Designing a minibinder against an Actinophytocola phosphohydrolase

An aspartate in the middle of an acid-rich loop is the landmark of this site on the target, a phosphohydrolase from Actinophytocola. The binder is a helical protein of 94 residues. All structures and binding outcomes here are predicted by computation, not measured.

Target sequence: MRTFTLDDAIQLARRAHEGQLDKSGRPYIAHPLRVMGGVTGTHQRMTAVLHDVVEDTDVTLDDLARLGCPPEVLAAVAAISKEPDEPQQRYLDRVKANPIALAVKRADIADNMSADRMGRLDDATQERLRRKYHEALRHLDGQPSSS

Starting binder: MSKKEELAEKANDEMEHVNDNLPYGLDIKKLKEIVEEAAEEGEKNLEEVAKYIKKMADELFEEAEKQGLAKLSEKRKERILFALILYYKKLKAQ

The two are predicted to dock like this:
Amino acid sequence: MRTFTLDDAIQLARRAHEGQLDKSGRPYIAHPLRVMGGVTGTHQRMTAVLHDVVEDTDVTLDDLARLGCPPEVLAAVAAISKEPDEPQQRYLDRVKANPIALAVKRADIADNMSADRMGRLDDATQERLRRKYHEALRHLDGQPSSS
Amino acid sequence: MSKKEELAEKANDEMEHVNDNLPYGLDIKKLKEIVEEAAEEGEKNLEEVAKYIKKMADELFEEAEKQGLAKLSEKRKERILFALILYYKKLKAQ
């Protein structure tokens, strides 16, 4: 079995997101690629480029495992993939508890809040998203909730 | 917080998540209108309502995809449907 490389993760993400558009009509794959550029190390970069694949495409964690994705990356992708009906605080606690997922989530929020991304949205949407992302960052920077 | 208030908060959160991640070619207002119409019809069988909401939402998805303005995975369509059903439940609880 061949080793699952960062290039394999990149190509999988490109294929899985092919044809998907963001809210501004640009190719969705550009976001995971920028998030990958905002983290360090192979496992963080694999997780970053794959971070929306399970949530937003028909690719599953089992598919990634079958392809040889490292267990640490699988755990991080699982942690950063929000489940339906999952309260936001529970989700962020799960992300916070996984160091790889946490690093990727911070880079994810940074890309979502970038001046270029925000500048393409109307004022009301920008204001709402800024509040949402600042709230998320405050949670990630604080103490985890007890379980 | 009451169960009604918890439902409303959850529905609002899920609809907001959907809106934040909708591709260019889809409009949250049209999705909400499907649900609002179903809530006004007096239909009470949730299974039948869910089938109706899914059918109408799928028609919007198909039209946008035909025009090259969106591409949605089945998983993403299921996430949207989940949010729409929560919104329906919120409207019926009010």

The landmark is the target's Asp56, with Glu55 and Asp58 close by. Each mutant is made from the working design, meaning the best binder so far, and compared with it.

1. Q: Does Glu47→Lys give the target a stronger partner than the working design? A: No, the prediction is an equivalent one. Binder position 47, in helix 3, makes no steady target contact with either charge. Elsewhere, the binder's Asp20 stops packing against the target's Leu129, at no apparent cost. The change is not kept.

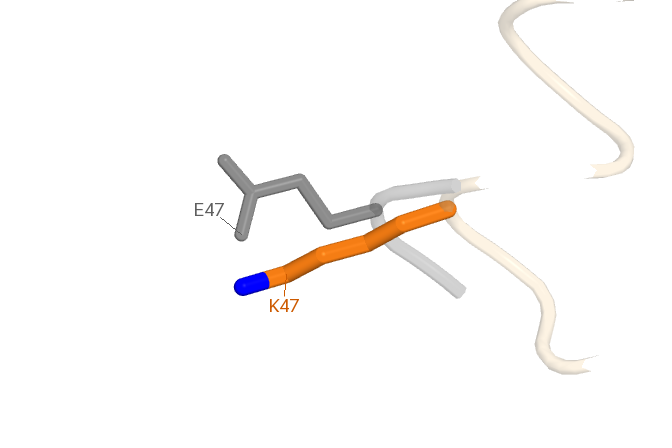
Close-up of Glu47→Lys, with the old side chain in gray and the new in orange; target residues, blue in these views, are too distant to appear. Only one of the repeated predictions is pictured each time, with dashes for its possible hydrogen bonds; the text goes by what most predictions agree on, which may be fewer bonds.

2. Q: Would Phe82→Leu be preferred for engaging the target? A: No, neither version is predicted to bind better. The binder's Phe82, in helix 4, rests against the target's Pro84 and Asp85, while the smaller leucine reaches only Pro84. A nonpolar contact with the proline may be enough here. Phenylalanine stays.

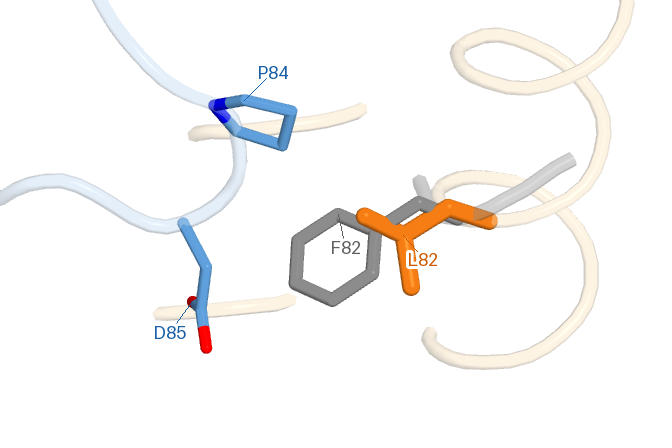
Phe82→Leu beside the target's Pro84 and Asp85.

3. Q: Does binding rise after Lys66→Arg? A: No, predicted binding stays flat. This swaps one positive side chain for another in the binder's helix 3, and neither has a lasting contact with the target. The working design is unchanged.

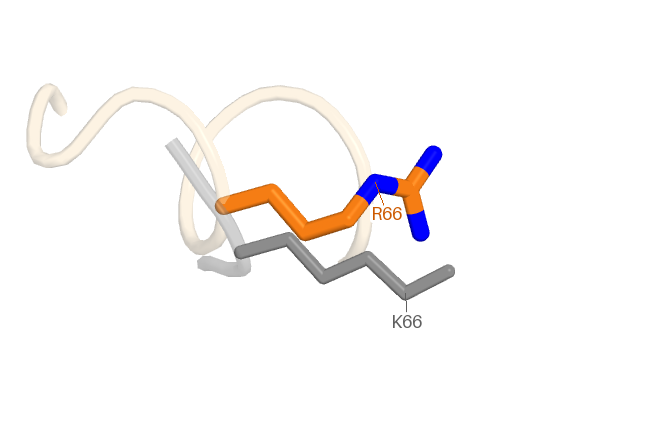
Lys66→Arg, with no target residue near enough to draw.

4. Q: What happens to binding in the Lys92→Met mutant? A: It is predicted to stay put. Position 92 lies near the end of the binder's helix 4, where neither the charged lysine nor the nonpolar methionine engages the target. Lysine is retained.

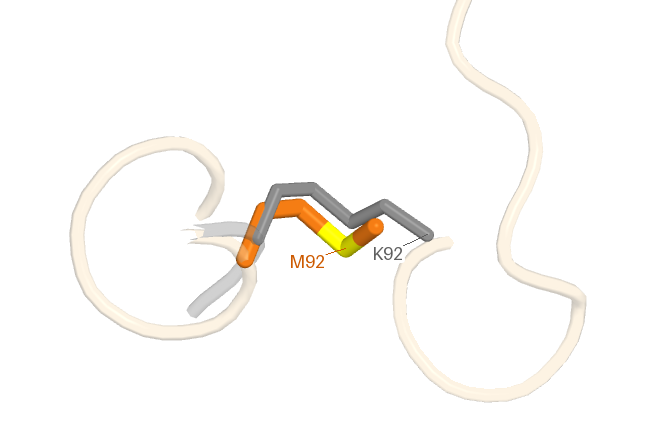
Lys92→Met, with no target residue within drawing range.

5. Q: How would Arg76→Phe alter engagement with the target? A: It weakens engagement in the model. Arg76, in the binder's helix 4, forms a salt bridge with the target's Asp56, whereas phenylalanine only grazes that residue. An uncharged ring is presumably a poor substitute beside a carboxylate. The binder's Asp20 also slips off the target's Leu129, and the mutant is dropped.

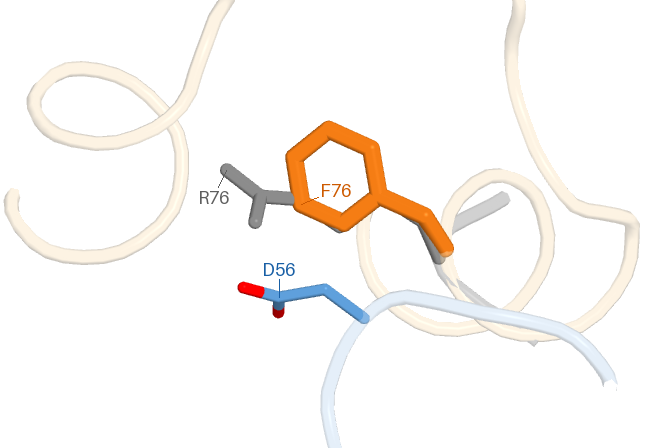
Arg76→Phe next to the target's Asp56.

6. Q: True or false: Lys71→Arg would cost the binder some binding. A: False; predicted binding holds at about the same level. The binder's loop residue Lys71 hydrogen-bonds to the backbone of the target's Glu18 and packs against Gly19. Arginine does both and also bonds to the target's Ala16 backbone, while the binder's Asp20 loses its packing on Leu129. An extra hydrogen bond need not bring a gain, and lysine stays.

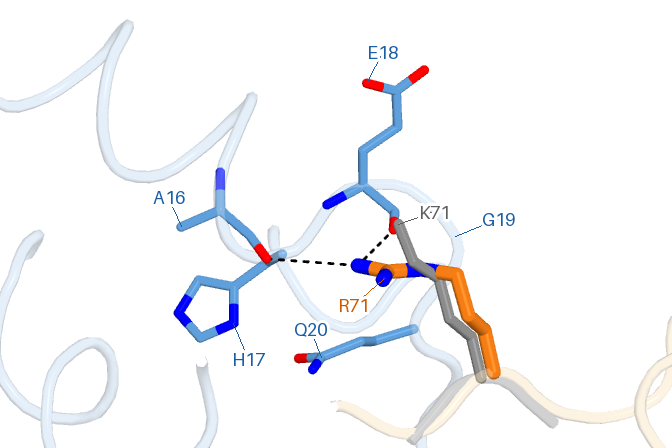
Lys71→Arg alongside the target's Ala16 to Gln20.

7. Q: Does Asp20→Leu make a stronger partner for the target? A: No, a weaker one is predicted. Asp20, in the binder's helix 1, forms salt bridges with the target's Arg128 and Lys132 and touches Leu129. Leucine packs instead against the target's Asn112, Arg117 and Tyr133, and the binder shifts its pose.

The binder's Asp13 and Glu16 pick up contacts, but its His17, Glu74 and Lys75 lose hydrogen bonds to the acidic loop. This suggests that the aspartate's charge pairing helps position the whole binder, so it remains.

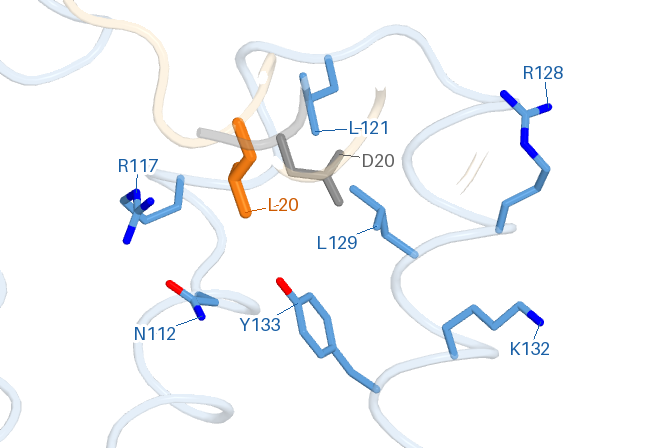
Asp20→Leu among the target's Asn112, Arg117, Arg128, Leu129, Lys132 and Tyr133.

8. Q: Would Arg79→Met be favored over the working design? A: No, the two are expected to bind about equally. Arg79, in the binder's helix 4, pairs with the target's Glu55, hydrogen-bonds to its Lys82 backbone and packs on its Pro84. Methionine gives up the polar bonds but lies against both Lys82 and Pro84. Nearby contacts rearrange, with the binder's Ser73 moving its hydrogen bond from the target's Asp56 backbone to that of Glu55. The gains may offset the losses, and arginine stays.

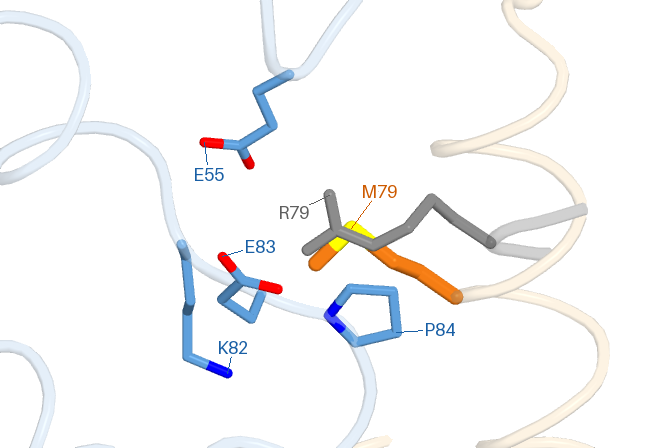
Arg79→Met near the target's Glu55, Lys82, Glu83 and Pro84.

9. Q: Does binding rise after Asn21→Lys? A: Yes, it rises in the prediction. Asn21, in the binder's helix 1, has no steady partner on the target. The longer, positive lysine forms salt bridges with the target's Asp52, Glu55 and Asp56 and packs against Asp56. Placing an amine among clustered carboxylates likely explains the gain, which comes even though the binder's Asp20 leaves the target's Leu129. This mutant becomes the working design.

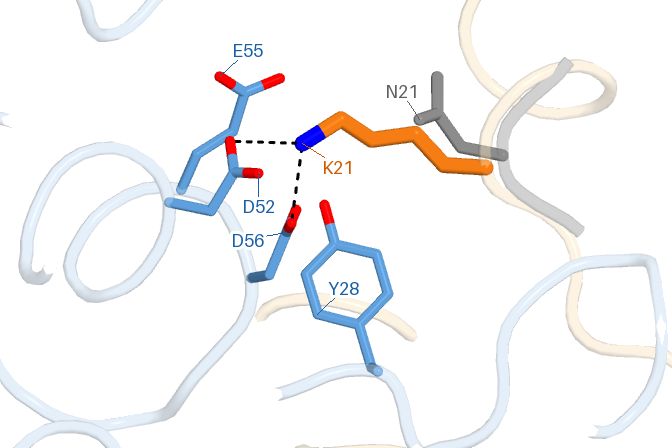
Asn21→Lys with the target's Tyr28, Asp52, Glu55 and Asp56.

10. Q: What happens to binding with Glu16→Ile? A: It is predicted to go down. Glu16, in the binder's helix 1, lies against the target's Arg128 and forms a salt bridge with it. Isoleucine is shorter and uncharged, and hardly reaches the arginine. Losing both the pairing and the packing is the probable cause, and glutamate is kept.

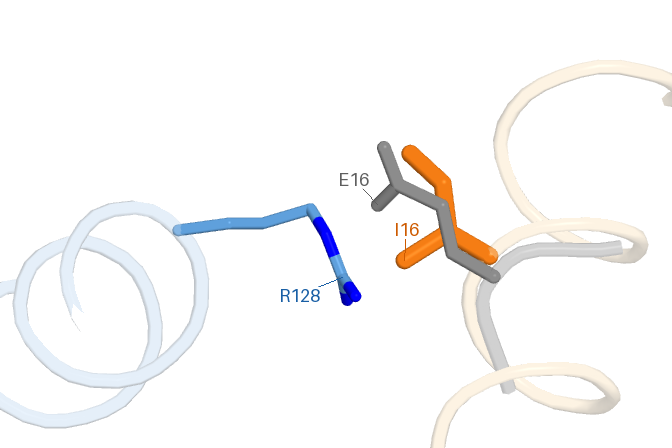
Glu16→Ile facing the target's Arg128.

11. Q: How would Ser73→Asn affect engagement? A: Predicted engagement weakens. Ser73, in the binder's loop before helix 4, hydrogen-bonds to the target's Asp56 backbone and packs against Thr57. Asparagine keeps the bond but leans on Asp58 instead. The binder's neighboring Glu74 and Lys75 then lose hydrogen bonds involving the target's Thr57, Asp58 and Val59. The larger side chain seems to disturb a close fit, so serine stays.

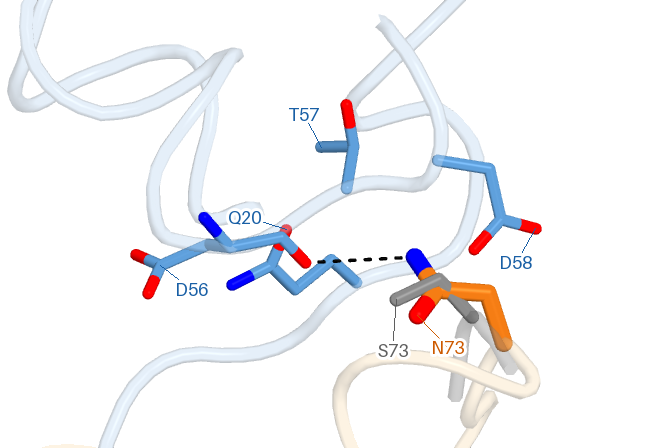
Ser73→Asn beside the target's Gln20, Asp56, Thr57 and Asp58.

12. Q: True or false: Tyr24→Pro would cost some binding. A: False; the binder is predicted to gain. Its loop residue Tyr24 makes a backbone-to-backbone hydrogen bond with the target's Asp22 and packs along Lys23, Ser24 and Gly25. Proline has no backbone NH to donate, and simply packs against the target's Leu21 and Gly25.

The binder's Pro23 also leaves the target's Leu21, and its Arg79 loses the salt bridge to Glu55. These contacts do not explain the gain, though proline may stiffen the loop in a useful shape. The change joins Lys21 in the working design.

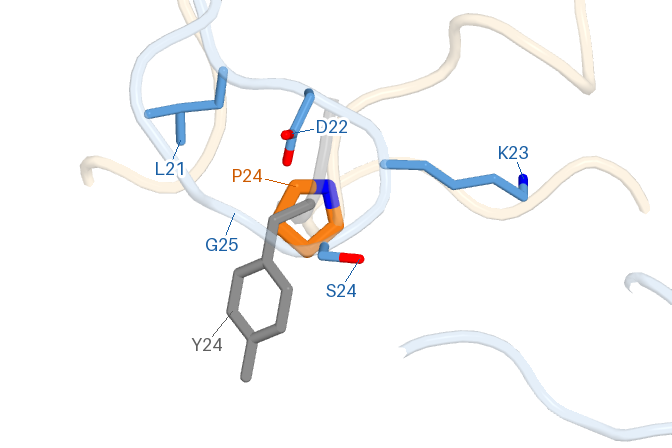
Tyr24→Pro against the target's Leu21 to Gly25.

13. Q: Does Glu47→Lys, made in the current working design, give the target a stronger partner? A: No, this time the prediction is a weaker one. Binder position 47 still has no steady target contact, and the only new touch is between the binder's Pro24 and the target's Lys23. The contacts offer no clear reason for the decline. A change that is neutral in one background need not be so in another, and glutamate stays.

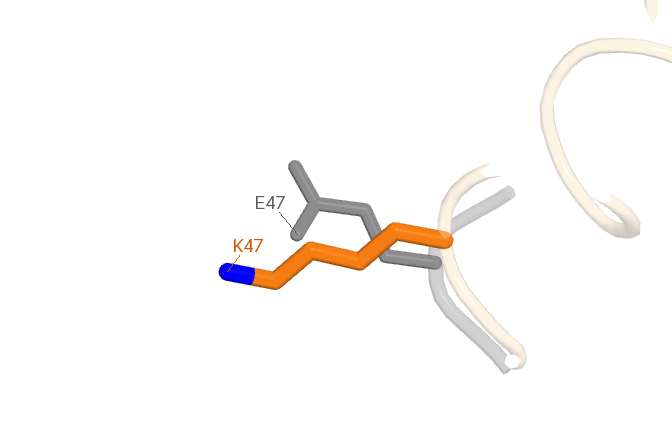
Glu47→Lys in the later design, with no target residue close enough to show.

14. Q: Would Lys10→Arg be preferred for engaging the target? A: Yes, it is predicted to bind better. In the working design, Lys10 in helix 1 packs against the target's Asp85 and forms a salt bridge with it. Arginine keeps the bridge without the packing. The binder's Glu16 gains packing on the target's Arg128, while its Glu14 leaves Pro84 and comes close to the like-charged Asp85. Arginine's broad guanidinium group may pair better with the carboxylate, though the contacts do not settle this. The change is carried forward.

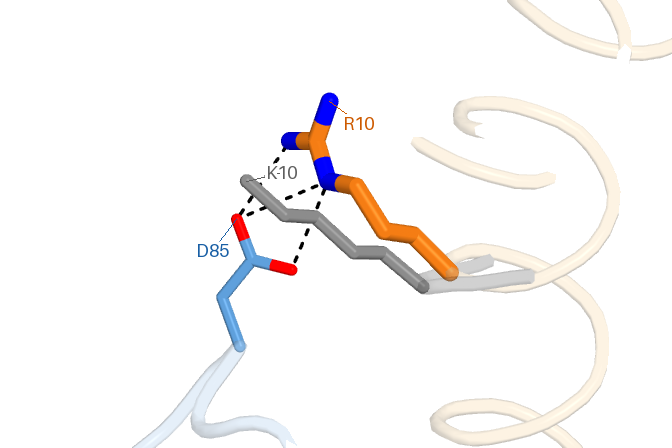
Lys10→Arg with the target's Asp85.

15. Q: Does binding rise after Glu14→Met? A: No, computed binding falls. Glu14, in the binder's helix 1, forms a salt bridge with the target's Lys82, hydrogen-bonds to the Asp85 backbone and packs against Asp85. Methionine keeps only the packing. It removes the like-charge pairing with Asp85, and the binder's Arg79 no longer crowds the target's positive Lys82, but the lost polar bonds apparently matter more. Glutamate stays.

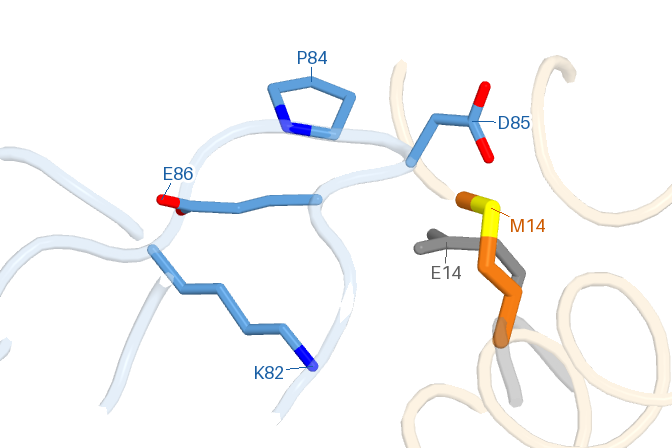
Glu14→Met near the target's Lys82, Pro84, Asp85 and Glu86.

The best design overall carries Lys10→Arg/Asn21→Lys/Tyr24→Pro. It is predicted to bind far better than the starting binder, and its interface is modelled with confidence.

Final binder: MSKKEELAERANDEMEHVNDKLPPGLDIKKLKEIVEEAAEEGEKNLEEVAKYIKKMADELFEEAEKQGLAKLSEKRKERILFALILYYKKLKAQ

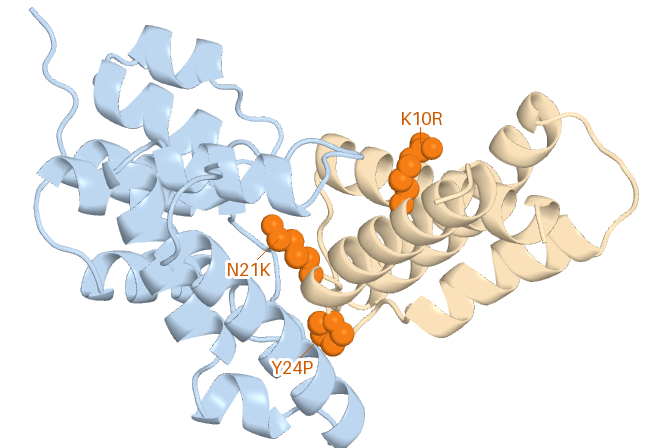
The final complex, with the target in pale blue, the binder in pale orange and the side chains that differ from the start as orange spheres.

For this target, the predictions favor charges matched patch by patch, chiefly along the binder's helix 1. Lysine at binder position 21 meets the target's Asp52, Glu55 and Asp56, and arginine at 10 meets its Asp85. Acidic side chains at 14, 16 and 20 answer the target's Lys82, Arg128 and Lys132. In the binder's loops, the predictions favor proline at 24 and a small serine at 73, next to the hydrogen bonds that Glu74 and Lys75 make with the target's backbone.

Binder positions 71, 79 and 82 tolerate the substitutes tried, as do 66 and 92 away from the interface. The models argue against nonpolar replacements at 14, 16, 20 and 76, although Arg76 has no steady contact in the final complex. They also disfavor the larger asparagine at 73 and, in the later background, lysine at 47.